Student: The target is the mercury transporter from an Oscillospiraceae bacterium, possibly one domain of it, and the starting binder is an antibody Fv, with residues numbered straight along each chain.
Target sequence: MKKEIKIDGMHCEHCAASVEKALSSLEGVKKVKVKLQKGIAKLDGEVSDEAIRSAVAEAGFTVTGIE
Starting heavy (H:) and light (L:) chains: VH: EVKLVESGGDLVKPGGSLKLSCAASGFTFSSYAMSWVRQTPDKRLEWVATIDEDDDEKYYPDSVKGRFTISRDNAKNTLYLQMSSLKSEDTAMYYCARLDVSDYTAMDYWGQGTTVTVSS VL: DIELTQSPSSLTVTAGEKVTMSCKSSQSLLFSLDGKNYLTWYQQKPGQPPKLLIYWASTRYSGVPDRFTGSGSGRDFTLTISSVQAEDLAVYYCQNTLSRPRTFGAGTKLELK

Co-folded model of the target and the binder:
Amino acid sequence: MKKEIKIDGMHCEHCAASVEKALSSLEGVKKVKVKLQKGIAKLDGEVSDEAIRSAVAEAGFTVTGIE
Amino acid sequence: EVKLVESGGDLVKPGGSLKLSCAASGFTFSSYAMSWVRQTPDKRLEWVATIDEDDDEKYYPDSVKGRFTISRDNAKNTLYLQMSSLKSEDTAMYYCARLDVSDYTAMDYWGQGTTVTVSS
Amino acid sequence: DIELTQSPSSLTVTAGEKVTMSCKSSQSLLFSLDGKNYLTWYQQKPGQPPKLLIYWASTRYSGVPDRFTGSGSGRDFTLTISSVQAEDLAVYYCQNTLSRPRTFGAGTKLELK
């Protein structure tokens, strides 16, 4: 299952690294790649949208869309 | 053992072009962001380019933006630097470097370098 | 761009002495969200590429001897070698790893008497 997560507030490489770490720690996630210039994260795995939103929020950023 | 081997350095005239290669072995190349860093004759170090784990997001300082292109071929475990519109200021030893997975901005392994000389 | 000023430009010491060198940043290198200072130290021995020594201002990279200590925060950083050995003859560079461009200091050259 592949998802594209739109994230607001990632303005630096260390912001992107924080989000990538948070999403990679979720149970059911196989792979995460944050694309800083695009403001998205690409996620492969079986993870609920609620878990994604909570993990990104805890890292200090806001999910604005999940596709 | 992690190894990075640069090649393709040469003597070129101002305005010329050159493509550098960096052959990687001893680690999963596709899991690491990579950089080019140059050392000028006065021994100053200058960051030149960074590419993420894919051949996708690329970063450059203003001094080379629009003239240099970083790329990678993960199937061949090779990093590239395409240089164009070369200037005398581009004369340097060019290193490729691997970015650490913990702090993906620190460069934990460097190659031996390849020398580029831009001279009329 | 963030400027890094390293001092002194060179040091000459006797083996076994303690040495201290400075790296001062024009802007804070503290990243507020993780509380880490993104200041990196490299060692470059003659005829070799740089090697990673310390990241996050004070974390030794794997295999780096305990005699190397990084310290400081914000704008002011120090590299200390508690007892200099012959193999420590090198130029030491600090680097801004907080933001782009990833600027380096001009280096401190360590020589032995």
All structures and binding outcomes discussed here are computed by models; none is a laboratory measurement. The first step is H:p.Glu57Met, in CDR-H2. It trades a negatively charged side chain for a flexible, uncharged one. What happens?

Tutor: The mutant ranks far worse, so the starting design remains the template. In the template, H:Glu57 lies against target Lys35, Leu36 and Gln37, and its side chain hydrogen-bonds to the target backbone at Leu36, Gln37 and Lys38. With methionine, the model finds no dependable placement for the residue. A likely reason is that methionine's side chain is a poor hydrogen-bonding partner, so it can't replace what the carboxylate does.

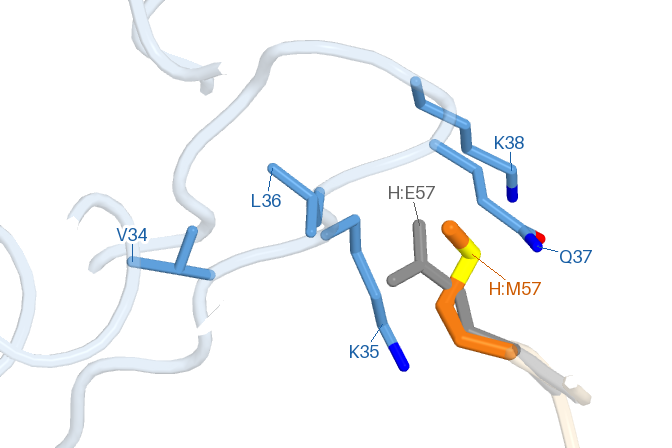
H:p.Glu57Met laid onto the earlier design's pose, with the old side chain in gray, the new one in orange and target Val34, Lys35, Leu36, Gln37 and Lys38 in blue. In every panel, a dashed line is a polar contact in that particular model; some don't hold up in repeat predictions, and the text doesn't count them.

Student: Next is L:p.Phe31His, in CDR-L1. Both side chains are aromatic, but histidine is smaller and more polar. How does it fare?

Tutor: It is predicted to bind much more weakly, and the template stays as it is. L:Phe31 nestles against target Cys12, His14 and Cys15. The histidine has no reliably modelled position there. Perhaps the more polar ring gains less from being buried against this patch than phenylalanine does.

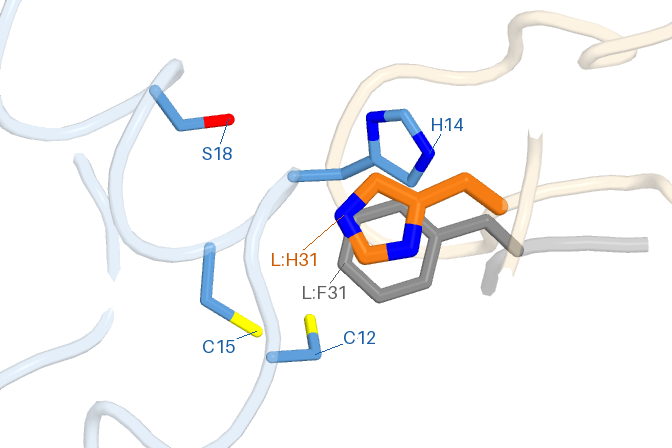
L:p.Phe31His, shown with target Cys12, His14, Cys15 and Ser18.

Student: The following step is L:p.Thr97Ile, in CDR-L3. The two side chains are similar in shape, but isoleucine lacks the hydroxyl. Does that matter?

Tutor: Predicted affinity decreases, so the mutation is not kept. In the template, the backbone of L:Thr97, not its side chain, hydrogen-bonds to target His14. The mutant residue is no longer confidently placed. Isoleucine has the same kind of backbone available, so the contacts alone don't explain why the bond goes missing.

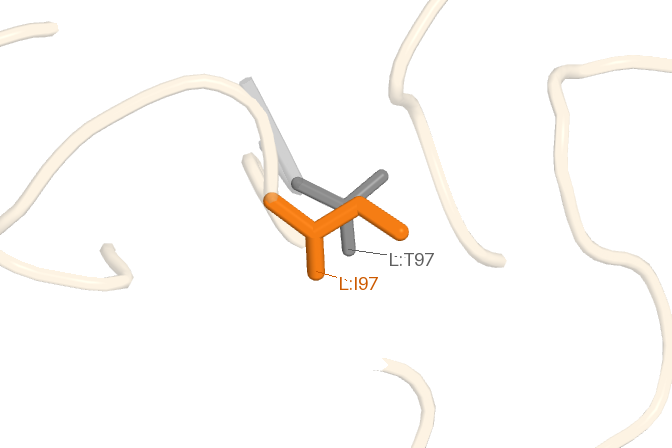
L:p.Thr97Ile, with no target residue close enough to be drawn.

Student: Now H:p.Tyr104Lys, in CDR-H3, which swaps a large aromatic ring for a long, positively charged chain. What is the result?

Tutor: This one ranks far better and becomes the new template. H:Tyr104 hydrogen-bonds through its side chain to the backbone of target Glu13 and rests against Glu13 and Ala17. H:Lys104 gives those contacts up and forms a salt bridge with target Glu20 instead. Its neighbor H:Asp103 also gains a hydrogen bond to target His14 and lies against His14 and Ala17. The plainest inference is that a positive charge suits the acidic Glu20, though the contacts gained by H:Asp103 may contribute.

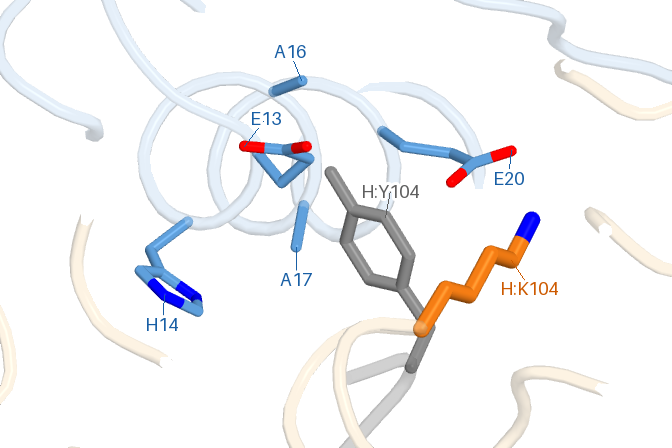
H:p.Tyr104Lys, shown with target Glu13, His14, Ala16, Ala17 and Glu20.

Student: With H:Lys104 in the template, the next step is L:p.Asp34Asn, in CDR-L1. It removes a negative charge and changes little in size. Is the charge missed?

Tutor: Apparently not: predicted affinity is about the same, and the template is unchanged. Neither L:Asp34 nor L:Asn34 has a lasting contact with the target, which fits the flat result.

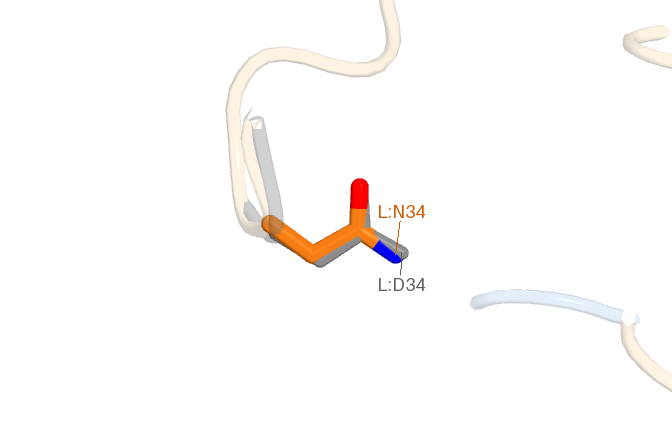
L:p.Asp34Asn, with no target residue close enough to be drawn.

Student: Then comes H:p.Tyr59Gln, in CDR-H2, replacing an aromatic ring with a smaller polar chain. Where does that land?

Tutor: It ranks worse, so tyrosine stays. H:Tyr59 lies against target Gln37, whereas H:Gln59 makes only fleeting contact with target Glu13 and Gln37. The smaller side chain probably offers less surface to cover Gln37.

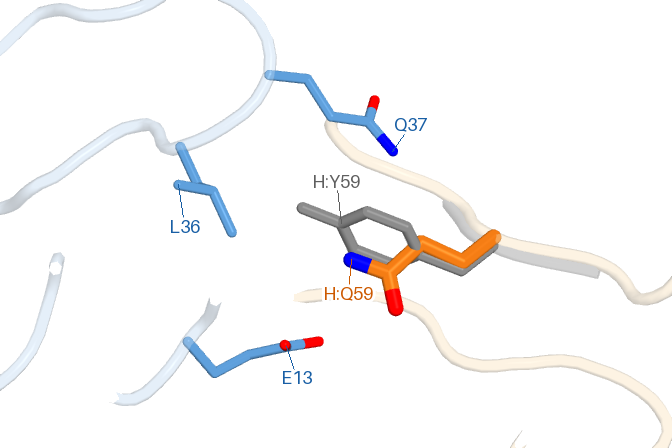
H:p.Tyr59Gln, shown with target Glu13, Leu36 and Gln37.

Student: The next step is H:p.Thr105Gly, in CDR-H3, which leaves no side chain beyond a hydrogen. What do the predictions say?

Tutor: The mutation is expected to hurt badly, and it is dropped. In the template, H:Thr105 sits against target Glu13 and His14; H:Gly105 only grazes Glu13. The neighboring H:Asp103 also loses its hydrogen bond to His14 and its contacts with His14 and Ala17. Glycine has almost nothing to fill the space with, and it is also more flexible, which may unsettle the loop.

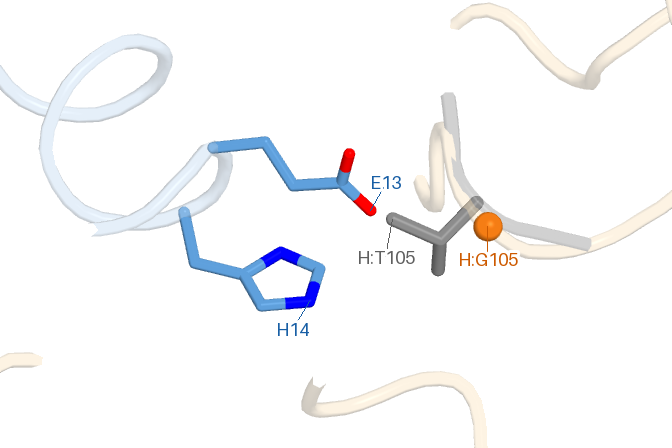
H:p.Thr105Gly, shown with target Glu13 and His14.

Student: Back to CDR-L1 for L:p.Phe31Ile. This time the replacement is greasy but not aromatic. Is that enough?

Tutor: No, predicted affinity is far lower, and phenylalanine is retained. L:Ile31 still touches target His14 but loses Cys12 and Cys15, and H:Thr105 loses its own contact with His14. Histidine keeps a ring but is more polar; isoleucine is greasy but has no ring. Taken together, the two results suggest that this spot favors a side chain both aromatic and nonpolar.

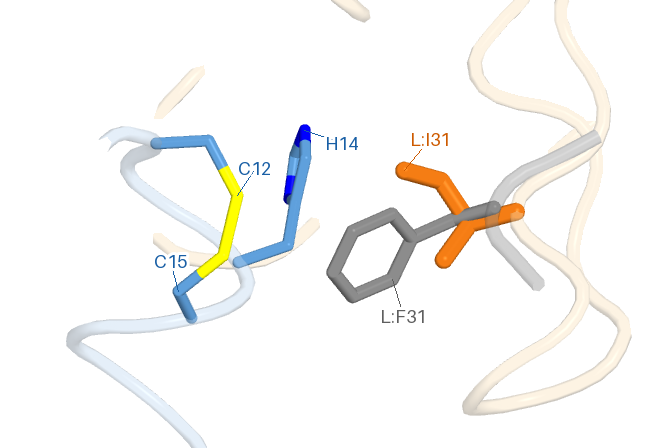
L:p.Phe31Ile, shown with target Cys12, His14 and Cys15.

Student: Two mutations arrive together in the next step: H:p.Lys104Ser in CDR-H3 and L:p.Tyr38Arg in CDR-L1. How does the pair do?

Tutor: The pair ranks far worse, and neither mutation is carried forward. H:Ser104 has no steady contact with the target, so the salt bridge to target Glu20 is gone. L:Arg38 still lies against target His14, as L:Tyr38 does, and adds a hydrogen bond to it. H:Asp103 loses its contacts with His14 and Ala17. Serine carries no charge to pair with Glu20, which may be part of the cause, but this step cannot divide the blame between the two mutations.

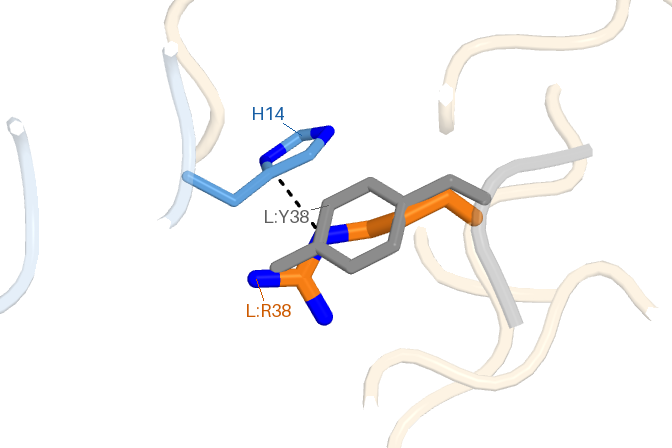
L:p.Tyr38Arg, shown with target His14.

Student: H:Glu57 comes up again, now as H:p.Glu57Phe, which puts a large aromatic ring where the acid is. Does bulk make a difference?

Tutor: The mutant is predicted to bind much more weakly, and the template keeps its glutamate. As with methionine, the new residue has no trustworthy modelled position, and the contacts with target Lys35, Leu36 and Gln37, along with the hydrogen bonds to the backbone of Leu36, Gln37 and Lys38, go with the glutamate. Phenylalanine's side chain cannot form ordinary hydrogen bonds like those, so extra bulk seems no substitute.

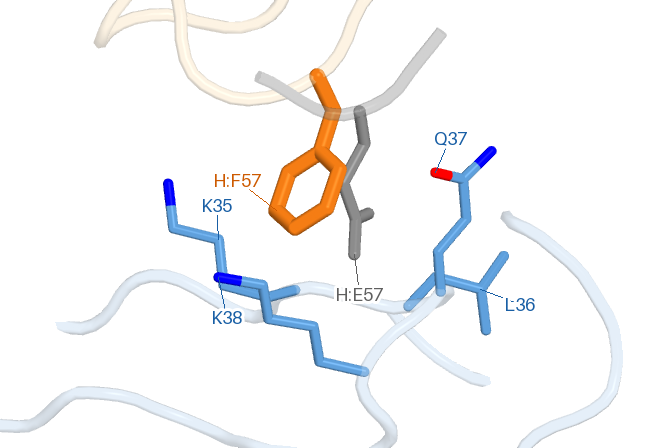
H:p.Glu57Phe, shown with target Lys35, Leu36, Gln37 and Lys38.

Student: The next step is H:p.Ala33Phe, in CDR-H1, from a very small side chain to a large aromatic one. What changes?

Tutor: Predicted affinity increases, and H:Phe33 enters the template. Neither alanine nor phenylalanine has a steady contact with the target here. Elsewhere, H:Asp54 now lies against target Lys33, while H:Asp103 loses its contacts with His14 and Ala17. Such a mixed exchange doesn't clearly explain the gain; an indirect effect within the antibody is possible, but unproven.

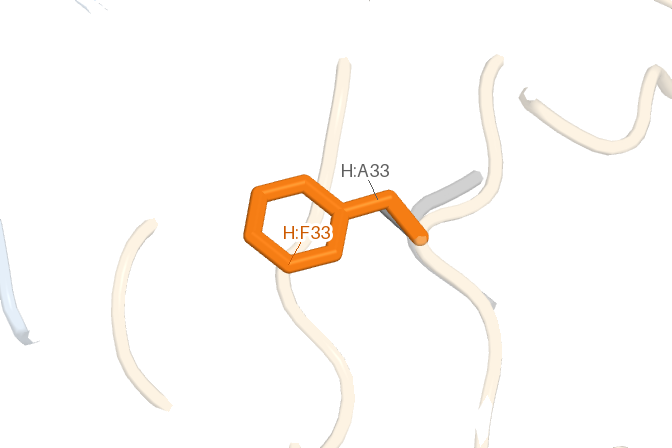
H:p.Ala33Phe, with no target residue close enough to be drawn.

Student: Then L:p.Asn37Lys, in CDR-L1, which adds a positive charge. Does the target respond to it?

Tutor: Hardly: the mutant ranks level with the template, which therefore stays put. Neither side chain keeps a steady contact with the target, so the added charge seems to have no close partner.

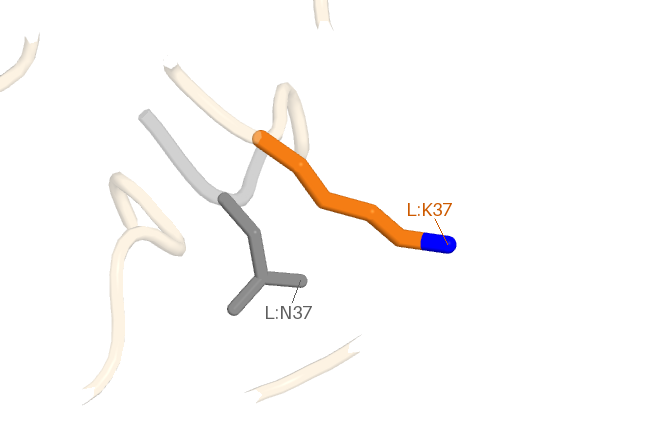
L:p.Asn37Lys, with no target residue close enough to be drawn.

Student: Another pair follows: H:p.Glu57Ile in CDR-H2 with L:p.Leu33Tyr in CDR-L1. What is the outcome?

Tutor: Predicted affinity drops sharply, and both mutations are left out. H:Glu57 again gives up its contacts and hydrogen bonds along target Lys35 to Lys38, while L:Leu33 gives up its contact with target Phe61. Neither replacement is confidently placed. The loss at position 57 resembles those with methionine and phenylalanine, which also lack the acid, but L:Tyr33 is never separated from it and its own effect stays unknown.

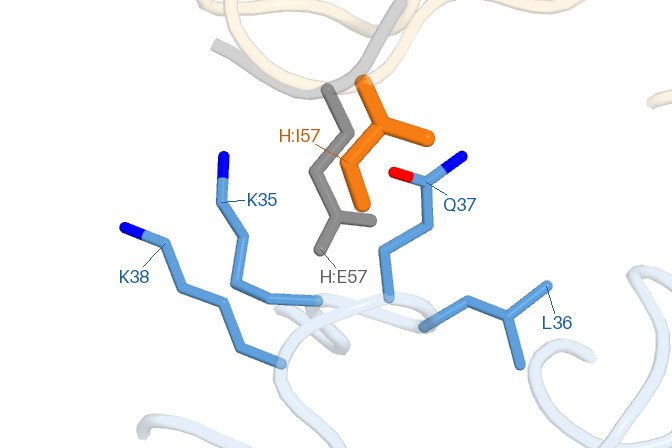
H:p.Glu57Ile, shown with target Lys35, Leu36, Gln37 and Lys38.

Student: The next step also joins two: H:p.Ser102Gln in CDR-H3 and L:p.Leu98Met in CDR-L3. Where does it rank?

Tutor: It ranks better, and both mutations join the template. L:Leu98 has only slight contact with target His14, whereas L:Met98 rests against it and hydrogen-bonds to it through its own backbone. H:102 has no steady target contact before or after. Methionine's longer, flexible chain may reach His14 more easily, but the gain belongs to the pair, since neither mutation is tested alone.

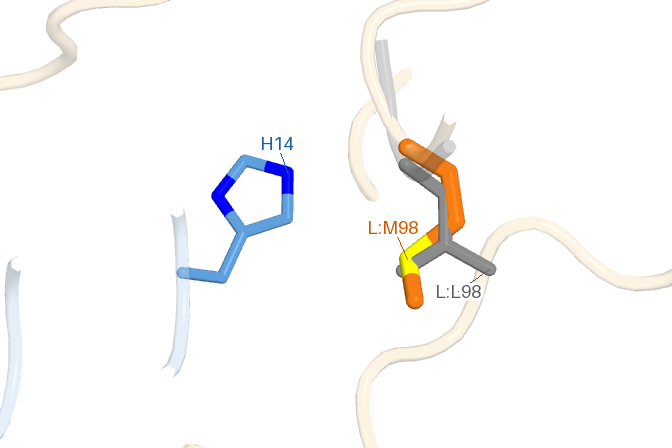
L:p.Leu98Met, shown with target His14.

Student: Next is H:p.Asp52Trp, in CDR-H2, exchanging a small acid for the largest aromatic side chain. Does the added surface pay?

Tutor: It is expected to hurt, so aspartate stays. H:Asp52 forms a salt bridge with target Lys35. H:Trp52 instead covers target Glu13, Ala16 and Leu36. Around it, H:Asp56 loses its salt bridge with Lys38 but lies against Lys35, H:Glu57 trades its hydrogen bond to the backbone of Lys38 for one to Gln37, and L:Arg102 settles against Glu13. Uncharged tryptophan cannot pair with a lysine, and the new surface contact seems not to make up for that.

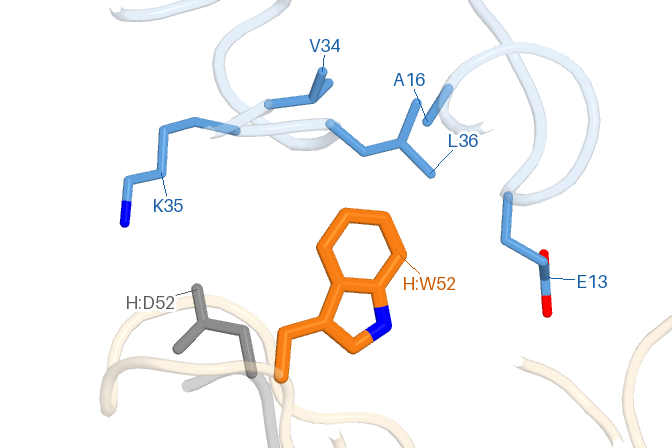
H:p.Asp52Trp, shown with target Glu13, Ala16, Val34, Lys35 and Leu36.

Student: Which design comes out on top overall?

Tutor: The template from the H:p.Ser102Gln and L:p.Leu98Met step does. It also carries H:p.Tyr104Lys and H:p.Ala33Phe, and it ranks far better than the starting design.
Final heavy and light chains: VH: EVKLVESGGDLVKPGGSLKLSCAASGFTFSSYFMSWVRQTPDKRLEWVATIDEDDDEKYYPDSVKGRFTISRDNAKNTLYLQMSSLKSEDTAMYYCARLDVQDKTAMDYWGQGTTVTVSS VL: DIELTQSPSSLTVTAGEKVTMSCKSSQSLLFSLDGKNYLTWYQQKPGQPPKLLIYWASTRYSGVPDRFTGSGSGRDFTLTISSVQAEDLAVYYCQNTMSRPRTFGAGTKLELK

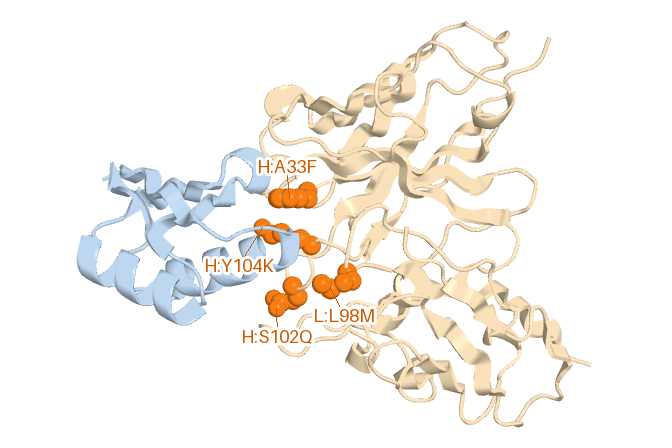
The whole final complex, with the target in pale blue, the binder in pale orange and the side chains that differ from the start as orange spheres.

Student: So what does this target want from a binder?

Tutor: The predictions favor matching charge on two faces. Target Lys33, Lys35 and Lys38 face an acidic CDR-H2: H:Asp52, H:Asp54 and H:Asp56 form salt bridges there in the final model, although only position 52 is tested. H:Glu57 looks hardest to replace, because it needs an acid that can hydrogen-bond to the target backbone; methionine and phenylalanine both fail in the predictions, and isoleucine does so alongside a second mutation. Beside it, H:Tyr59 does better as a broad ring than as glutamine.

On the acidic side, a lysine at H:104 suits target Glu20, while L:Arg100 and L:Arg102 pair with Glu13 but are never varied. Around target His14, the predictions favor a nonpolar aromatic residue at L:31, threonine rather than glycine at H:105, and threonine rather than isoleucine at L:97. Methionine at L:98 looks promising, though its benefit is not separated from that of H:Gln102. H:Phe33 helps in the predictions for reasons the contacts leave open.

What to avoid, then, is uncharged bulk in place of the CDR-H2 acids tested, a polar or non-aromatic residue at L:31, and a bare glycine at H:105. L:34 and L:37, which don't touch the target, tolerate the changes tried.